Designing an antibody Fv against a KfrB domain-containing protein

Target, a bacterial KfrB domain-containing protein: MKQRVLVMNGQRLLQNEQGGQWATSKVDKAGVIKPGIYDIYLAGDADKAKTYAGVIVHADGVSVYQQVGKTLIKHAASDFAKVPGTGIDTSVSYEDGQAHSSSASVKQGRKLSR

Starting Fv: VH: EVQLVESGGGLVQPGRSLRLSCTASGFTFSNYYMSWVRQAPGKGLEWVAEIRDKDDDYHTEYAESVKGRFTISRDDSKSIVYLQMNSLRTEDTALYYCTRGGFGQGDVGDDDDDNKDVWGKGTTVTVSS VL: DIQMTQSPSSVSASVGDRVTITCRASQSIDELLNWYQQKPGKAPKLLIYAASNLQSGVPSRFSGSGSGTDFTLTISSLQPEDFASYFCQQDYGYPSTFGGGTKVEME

In silico complex, binder last:
Amino acid sequence: MKQRVLVMNGQRLLQNEQGGQWATSKVDKAGVIKPGIYDIYLAGDADKAKTYAGVIVHADGVSVYQQVGKTLIKHAASDFAKVPGTGIDTSVSYEDGQAHSSSASVKQGRKLSR
Amino acid sequence: EVQLVESGGGLVQPGRSLRLSCTASGFTFSNYYMSWVRQAPGKGLEWVAEIRDKDDDYHTEYAESVKGRFTISRDDSKSIVYLQMNSLRTEDTALYYCTRGGFGQGDVGDDDDDNKDVWGKGTTVTVSS
Amino acid sequence: DIQMTQSPSSVSASVGDRVTITCRASQSIDELLNWYQQKPGKAPKLLIYAASNLQSGVPSRFSGSGSGTDFTLTISSLQPEDFASYFCQQDYGYPSTFGGGTKVEME
């Protein structure tokens, strides 16, 4: 089942493809995710030798999806002691196979976009 | 049945004020952003104002043409959105639609009503000498 | 403000014709453009959201395309119920703005 995230009107829509159409299954706040379409089903696996900086566009019990520049990166959720929050600008690095995250945004000074 | 019903339109002179109301039913009103869109006779659509939900501290945004004159507000306990229109001008003459913006927050079923835009029938404001 | 320039302002067409309507944004809006249909005396109805995504219940003869600044709505084979006005809207930035509209009318 293909899955994507649509960000529009300050909302993050988790969508699943059903019969050639996208259906929304969950809606929450976009945080600092830029408006757009994020095809998380096409995300590439993280290279654990690298450090990635970007916003977390989706996380579930299996995977954490990060927008890094124009690229979507998939991290295994089990590699984190604590899964990073969706909608937060985050730096992810690995040590001994374990993922470590830090937030670039310390205070919630909300900037609203359409 | 999801429904929006606008009221409060009428004929007024330039410089006067009106307050529009939009009564919502059939959905969890407090989960949605609400907006006003207007349409002058024989013309296109113009977005007027938006008010977000409580989680966004009821943030408001306005079209430049109405900023400082119009105020959007909402009462979640009554499921009503308002548009206070002050210092009305002839170019404010239009049919004013109340619209439900975006999606309700949380888990979404496959009901078409949860995924559709919702518009009322509109209320007419005429500003004329 | 992001200006939306919609063309043509009107088109005369017959049932079965292919109709193409365009919208141009004054700056990039990525894919965040919606298309609405409005029949006389009725409120608008969303057809397409985020450039190319067909709203539930909308016939497959409607399609949308584009990204950045240039967007197209296509009706592949016009039906009698499609004679209406069509509007694009950007949802990228405040204020949200509509194109001027396109009236599709019977030849």

Binder residues are marked HC (heavy chain) or LC (light chain), and unmarked residues belong to the target. Numbering runs sequentially along each chain. Every structure and outcome here reflects a computed view of the interface, not a laboratory measurement.

The site spans several strands and adjoining loops. Initially, LC Leu32 rests against Met8 and Pro35, HC Phe103 covers Leu13 and Val27, and acidic binder residues pair with Lys29, Arg110 and Arg114. Each design is compared with its parent, the best design so far.

Should we expect LC Asp91 to Gly to boost binding?

Result: Yes, a large boost is predicted, and this becomes the parent. The aspartate lies against Met8 and forms a salt bridge with Arg114, whereas glycine only grazes Met8 and Pro35. The binder repositions, letting HC Tyr33 and HC Arg52 hydrogen-bond to the Gly31 backbone. Removing the side chain may permit a fit worth more than the salt bridge.

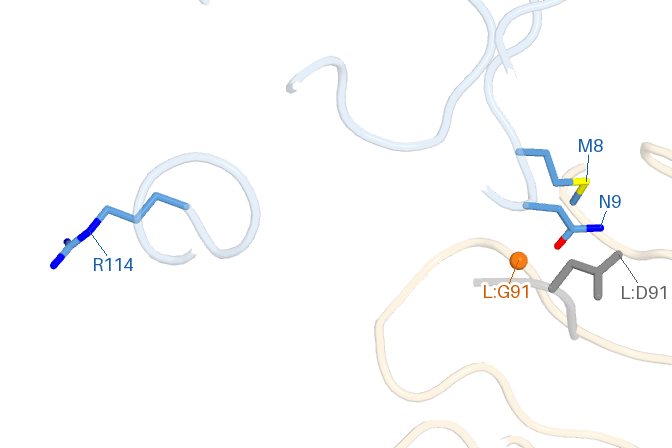
LC Asp91 to Gly near Met8, Asn9 and Arg114, with the old side chain gray, the new orange and target residues blue. Dashes in these pictures mark polar contacts in a single prediction; the text goes by what most predictions agree on, which may be fewer bonds.

Would a design with HC Tyr33 to Lys and HC Phe103 to Gln be preferred over the parent?

Result: No, the parent is predicted to bind far better. HC Lys33 trades the tyrosine's contacts with Gly10, Lys29 and Gly31 for a hydrogen bond to the Asn9 backbone. HC Gln103 keeps Leu13 and reaches Thr24, but loses Val27 and the backbone bond to Gln11. The pose changes, perhaps through lost aromatic packing, though neither mutation can be blamed alone.

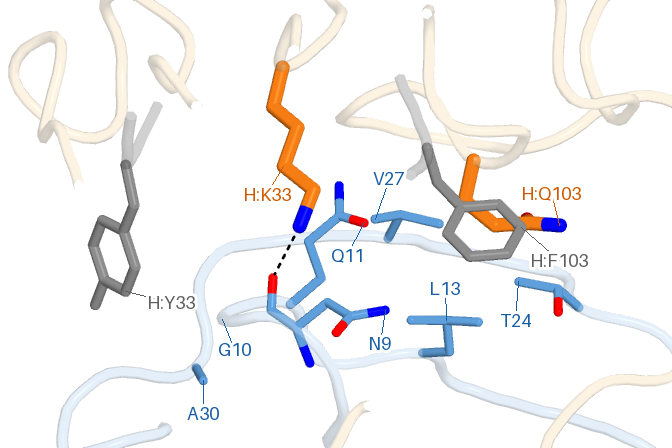
HC Tyr33 to Lys and HC Phe103 to Gln, with Asn9, Gln11, Leu13 and Val27.

Would HC Arg52 to Phe with HC Gly101 to Asn hurt modelled binding?

Result: Yes, the pair is predicted to hurt. Phenylalanine cannot replace the arginine's hydrogen bond to Gly31 and finds no lasting partner. HC Asn101 skims Asn9 and Gln11, adding little to the glycine's contact. HC Tyr33 also releases Gly31, so poorer anchoring of that loop may contribute.

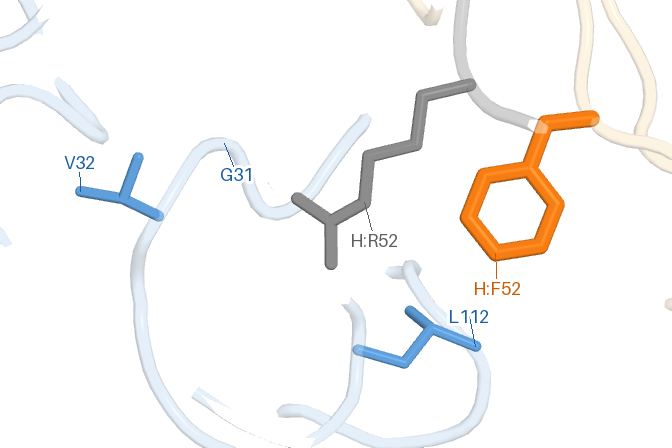
HC Arg52 to Phe, with Gly31, Val32 and Leu112.

Is HC Gly101 to Pro expected to make a stronger binder or a weaker one?

Result: A stronger one in the prediction, and it becomes the parent. Both residues merely brush Gln11. Nearby, HC Phe103 gains Met8 and Asn9 while giving up Val27 and its bond to Gln11, and LC Tyr49 also reaches Met8. Proline's restricted backbone may help by shaping the CDR-H3 loop.

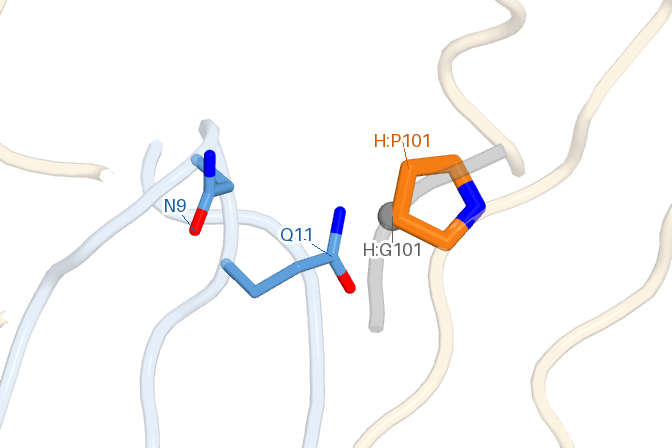
HC Gly101 to Pro, with Asn9 and Gln11.

Is the LC Gly91 to Pro design predicted to be the better binder?

Result: No, it is predicted to be far worse. In this parent, the glycine shares a backbone-to-backbone hydrogen bond with Asn9. Proline, which adds a ring and lacks an amide hydrogen, meets Met8 but loses that bond. The binder shifts, and both HC bonds to Gly31 disappear.

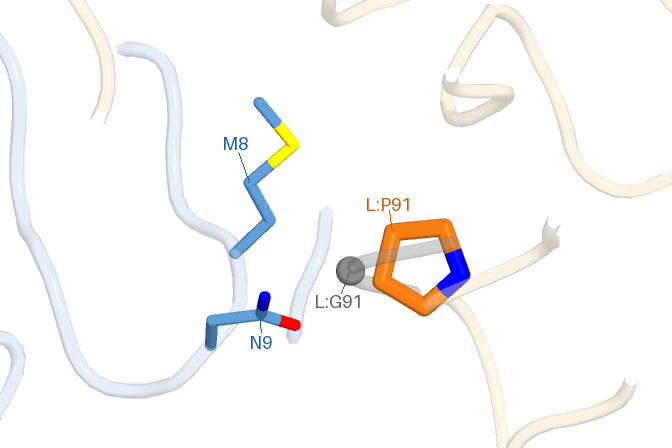
LC Gly91 to Pro, with Met8 and Asn9.

Does HC Asp56 to Asn tend to improve or spoil predicted binding?

Result: It tends to spoil it. Both side chains sit at the edge of Gly31, and asparagine also grazes Val32. However, HC Tyr33 and HC Arg52 lose their Gly31 bonds, suggesting that the negative charge helps organize its neighbors.

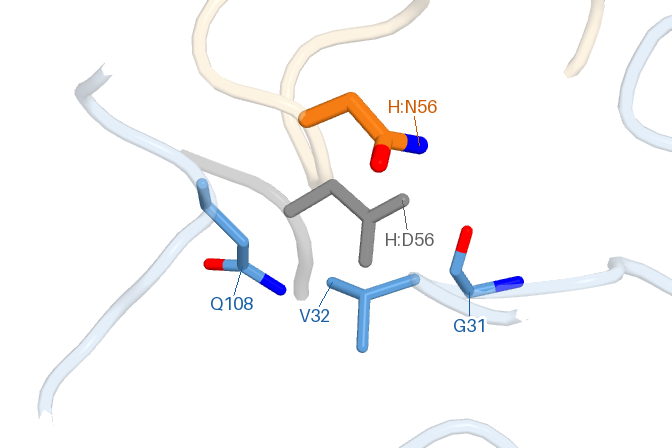
HC Asp56 to Asn, with Gly31, Val32 and Gln108.

Should we expect LC Tyr94 to Arg to boost binding?

Result: No, expect a decline. Tyrosine leans on Leu112, while arginine makes only glancing contact with Asn9 and Gly10. HC Tyr33 also lets go of Lys29 and Gly31. A flexible, charged side chain probably substitutes poorly for a ring against leucine.

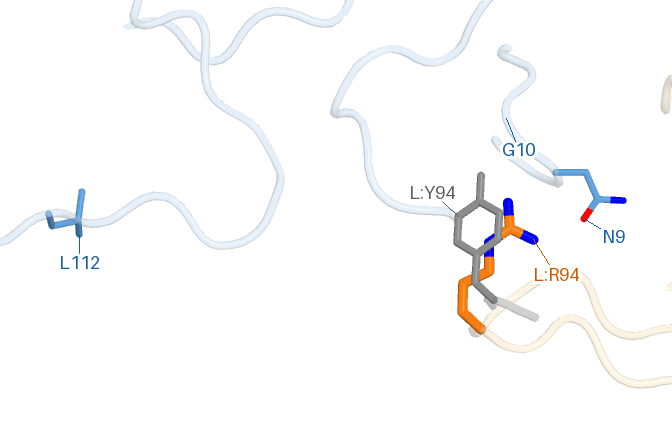
LC Tyr94 to Arg, with Asn9, Gly10 and Leu112.

Would HC Glu50 to Thr with LC Gly91 to Asn be preferred for engaging the target?

Result: No, the parent's predicted binding is far better. HC Thr50 loses the glutamate's faint touch on Asn9. LC Asn91 exchanges the backbone bond with Asn9 for packing against Met8, and LC Asn34 also loses its Asn9 bond as the binder moves. This resembles the LC Pro91 design, although the two mutations are not separated here.

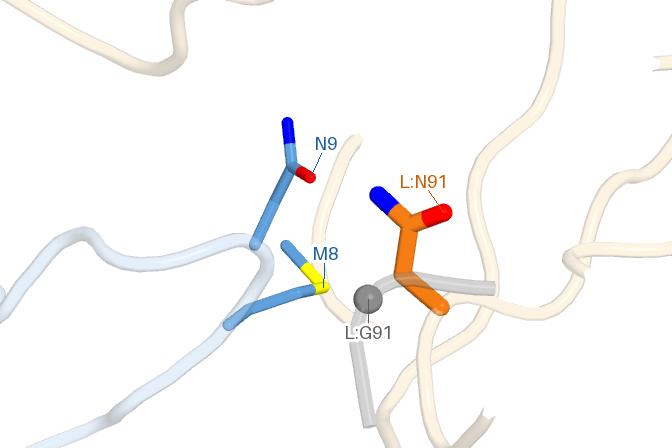
LC Gly91 to Asn, with Met8 and Asn9.

Would HC Asp57 to Ser hurt modelled binding?

Result: No, no real effect is predicted, and the parent stays. Aspartate scarcely reaches Gln108, and serine has no consistent partner, suggesting a peripheral position. The bond between LC Gly91 and Asn9 also drops out without evident cost.

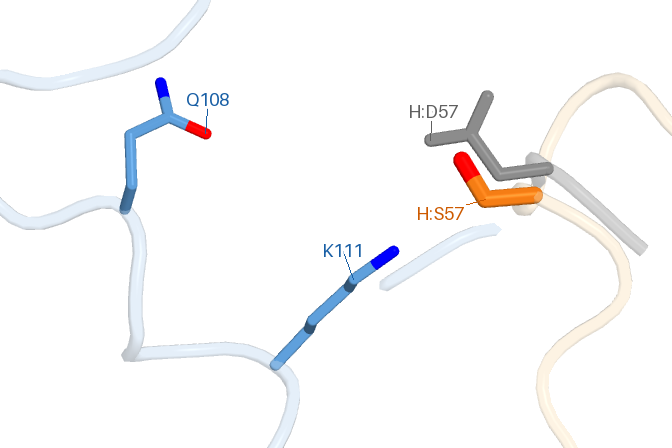
HC Asp57 to Ser, with Gln108 and Lys111.

Is HC Asp57 to Ile expected to make a stronger binder or a weaker one?

Result: Neither; predicted binding is about equal, so the parent is kept. A light touch on Gln108 gives way to equally light ones on Val106 and Lys107. The hydrophobic side chain apparently finds nowhere to bury itself.

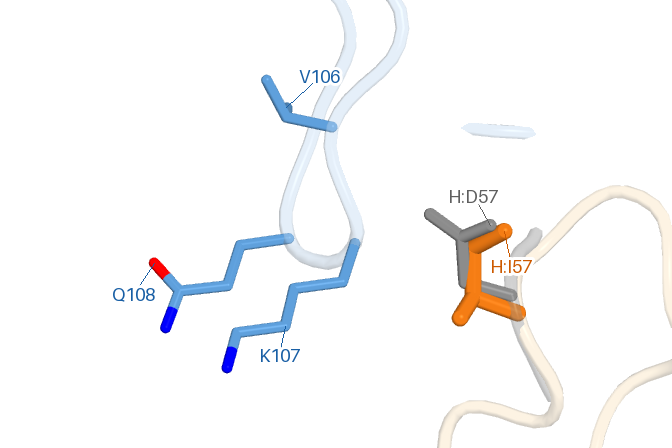
HC Asp57 to Ile, with Val106, Lys107 and Gln108.

Is the LC Gly91 to Leu design predicted to be the better binder?

Result: No, it is predicted to be much worse. Leucine presses against Met8, the backbone bond with Asn9 goes, and the displaced binder loses both HC bonds to Gly31. In this parent, bulk here seems to disrupt more than hydrophobic contact repays.

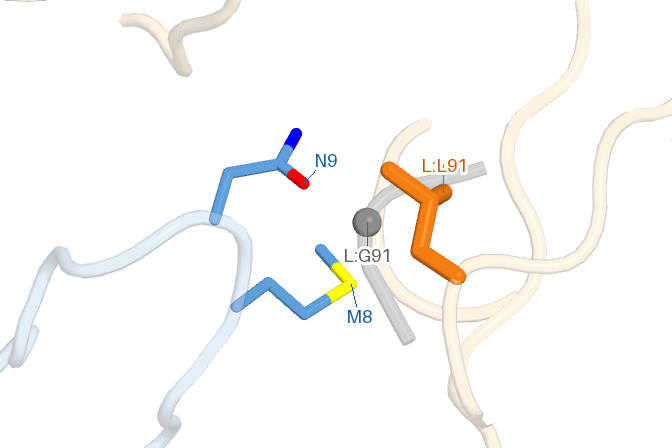
LC Gly91 to Leu, with Met8 and Asn9.

Does HC Tyr33 to Thr with LC Tyr92 to Leu tend to improve or spoil predicted binding?

Result: It tends to improve it, and both mutations carry forward. HC Thr33 gives up the tyrosine's hold on Lys29 and Gly31, only brushing Asn9 and Gly10. LC Leu92 leaves Arg114 for the fringe of Pro35 and Gly36. As the binder resettles, HC Asn31 meets Lys29, HC Asp56 meets Val32, and HC His59 hydrogen-bonds to Arg110, though HC Asp53 loses its Lys29 salt bridge. Smaller side chains may allow this arrangement, but the credit belongs to the pair.

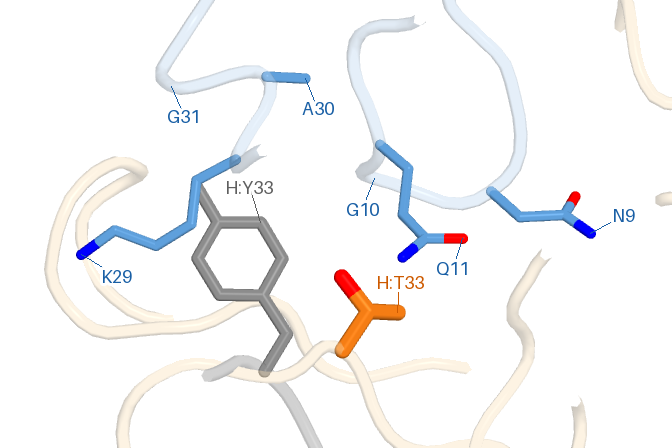
HC Tyr33 to Thr, with Asn9, Gly10, Lys29 and Gly31.

Should we expect HC His59 to Ala with LC Leu92 to Val to boost binding?

Result: No, expect a steep decline. Alanine loses the histidine's packing and hydrogen bond with Arg110, and HC Arg52 releases Gly31. LC Val92 keeps a marginal contact with Pro35 but not Gly36. Losing histidine looks the likelier cause, though it is not tested alone.

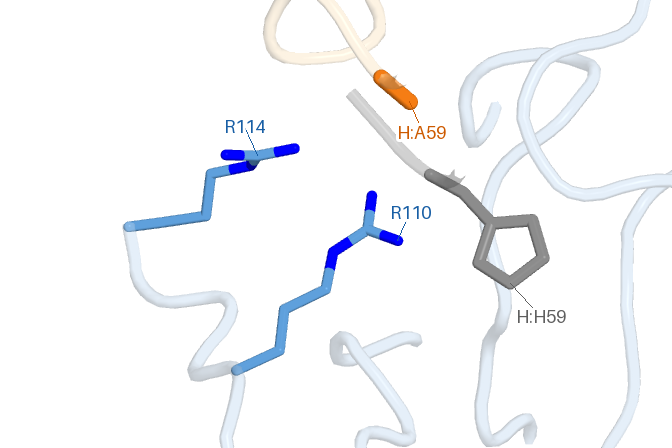
HC His59 to Ala, with Arg110 and Arg114.

Would HC Asp53 to Glu with LC Gly91 to Leu be preferred over the parent?

Result: No, neither design is predicted to bind better, and the parent stays. The longer glutamate lies against Lys29, which aspartate hardly reaches. Leucine again meets Met8, but this parent's glycine has no Asn9 bond to lose, and the pose holds. HC Phe103 and HC Gln105 gain Val27, while HC His59 loses its Arg110 bond. Either this parent accommodates leucine or the glutamate offsets its cost.

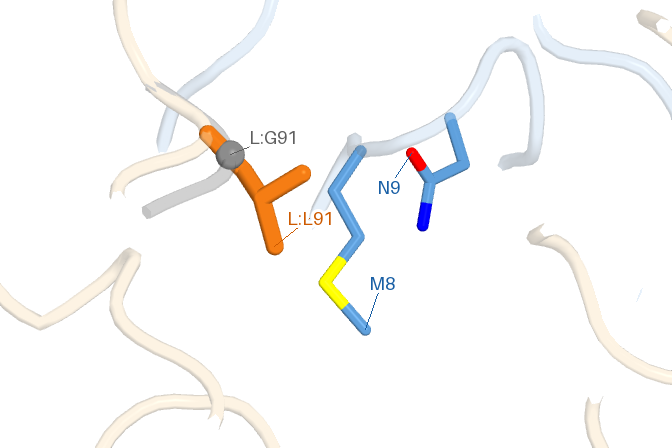
LC Gly91 to Leu, with Met8 and Asn9.

The best design overall combines LC Asp91 to Gly, HC Gly101 to Pro, HC Tyr33 to Thr and LC Tyr92 to Leu. It is predicted to bind far better than the starting Fv, with a confidently modelled interface.

Its sequence: VH: EVQLVESGGGLVQPGRSLRLSCTASGFTFSNYTMSWVRQAPGKGLEWVAEIRDKDDDYHTEYAESVKGRFTISRDDSKSIVYLQMNSLRTEDTALYYCTRPGFGQGDVGDDDDDNKDVWGKGTTVTVSS VL: DIQMTQSPSSVSASVGDRVTITCRASQSIDELLNWYQQKPGKAPKLLIYAASNLQSGVPSRFSGSGSGTDFTLTISSLQPEDFASYFCQQGLGYPSTFGGGTKVEME

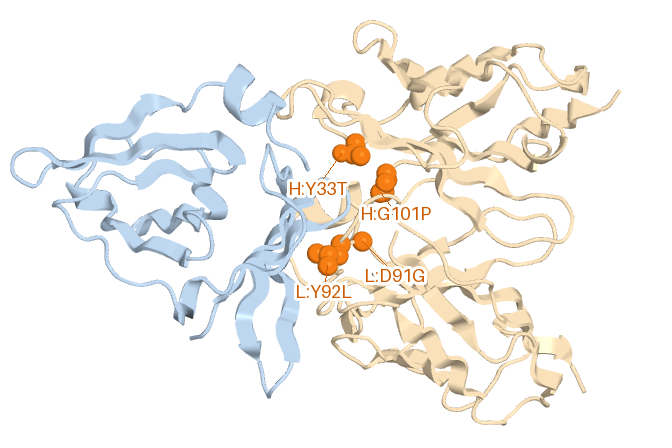
The whole final complex, with the target pale blue, the binder pale orange and side chains that differ from the start as orange spheres.

For this target, the predictions favor hydrophobic cover over the strands: an aromatic HC Phe103 against Met8 and Leu13, and an aliphatic LC Leu32 among Leu6, Met8, Pro35 and Ile37. Polar partners surround this core. HC Arg52 bonds to the Gly31 backbone, HC His59 engages Arg110, and the acidic HC Asp55, HC Asp56 and LC Glu31 pair with Lys29, Arg114 and Arg4, respectively.

They also favor glycine at LC 91, proline at HC 101, and HC Thr33 together with LC Leu92, while HC 57 tolerates both serine and isoleucine. They argue against neutralizing HC Asp56, placing arginine at LC 94, and combinations that remove HC Arg52, HC His59 or HC Phe103. Bulk at LC 91 is risky, being tolerated only in a repositioned design that also carries HC Glu53.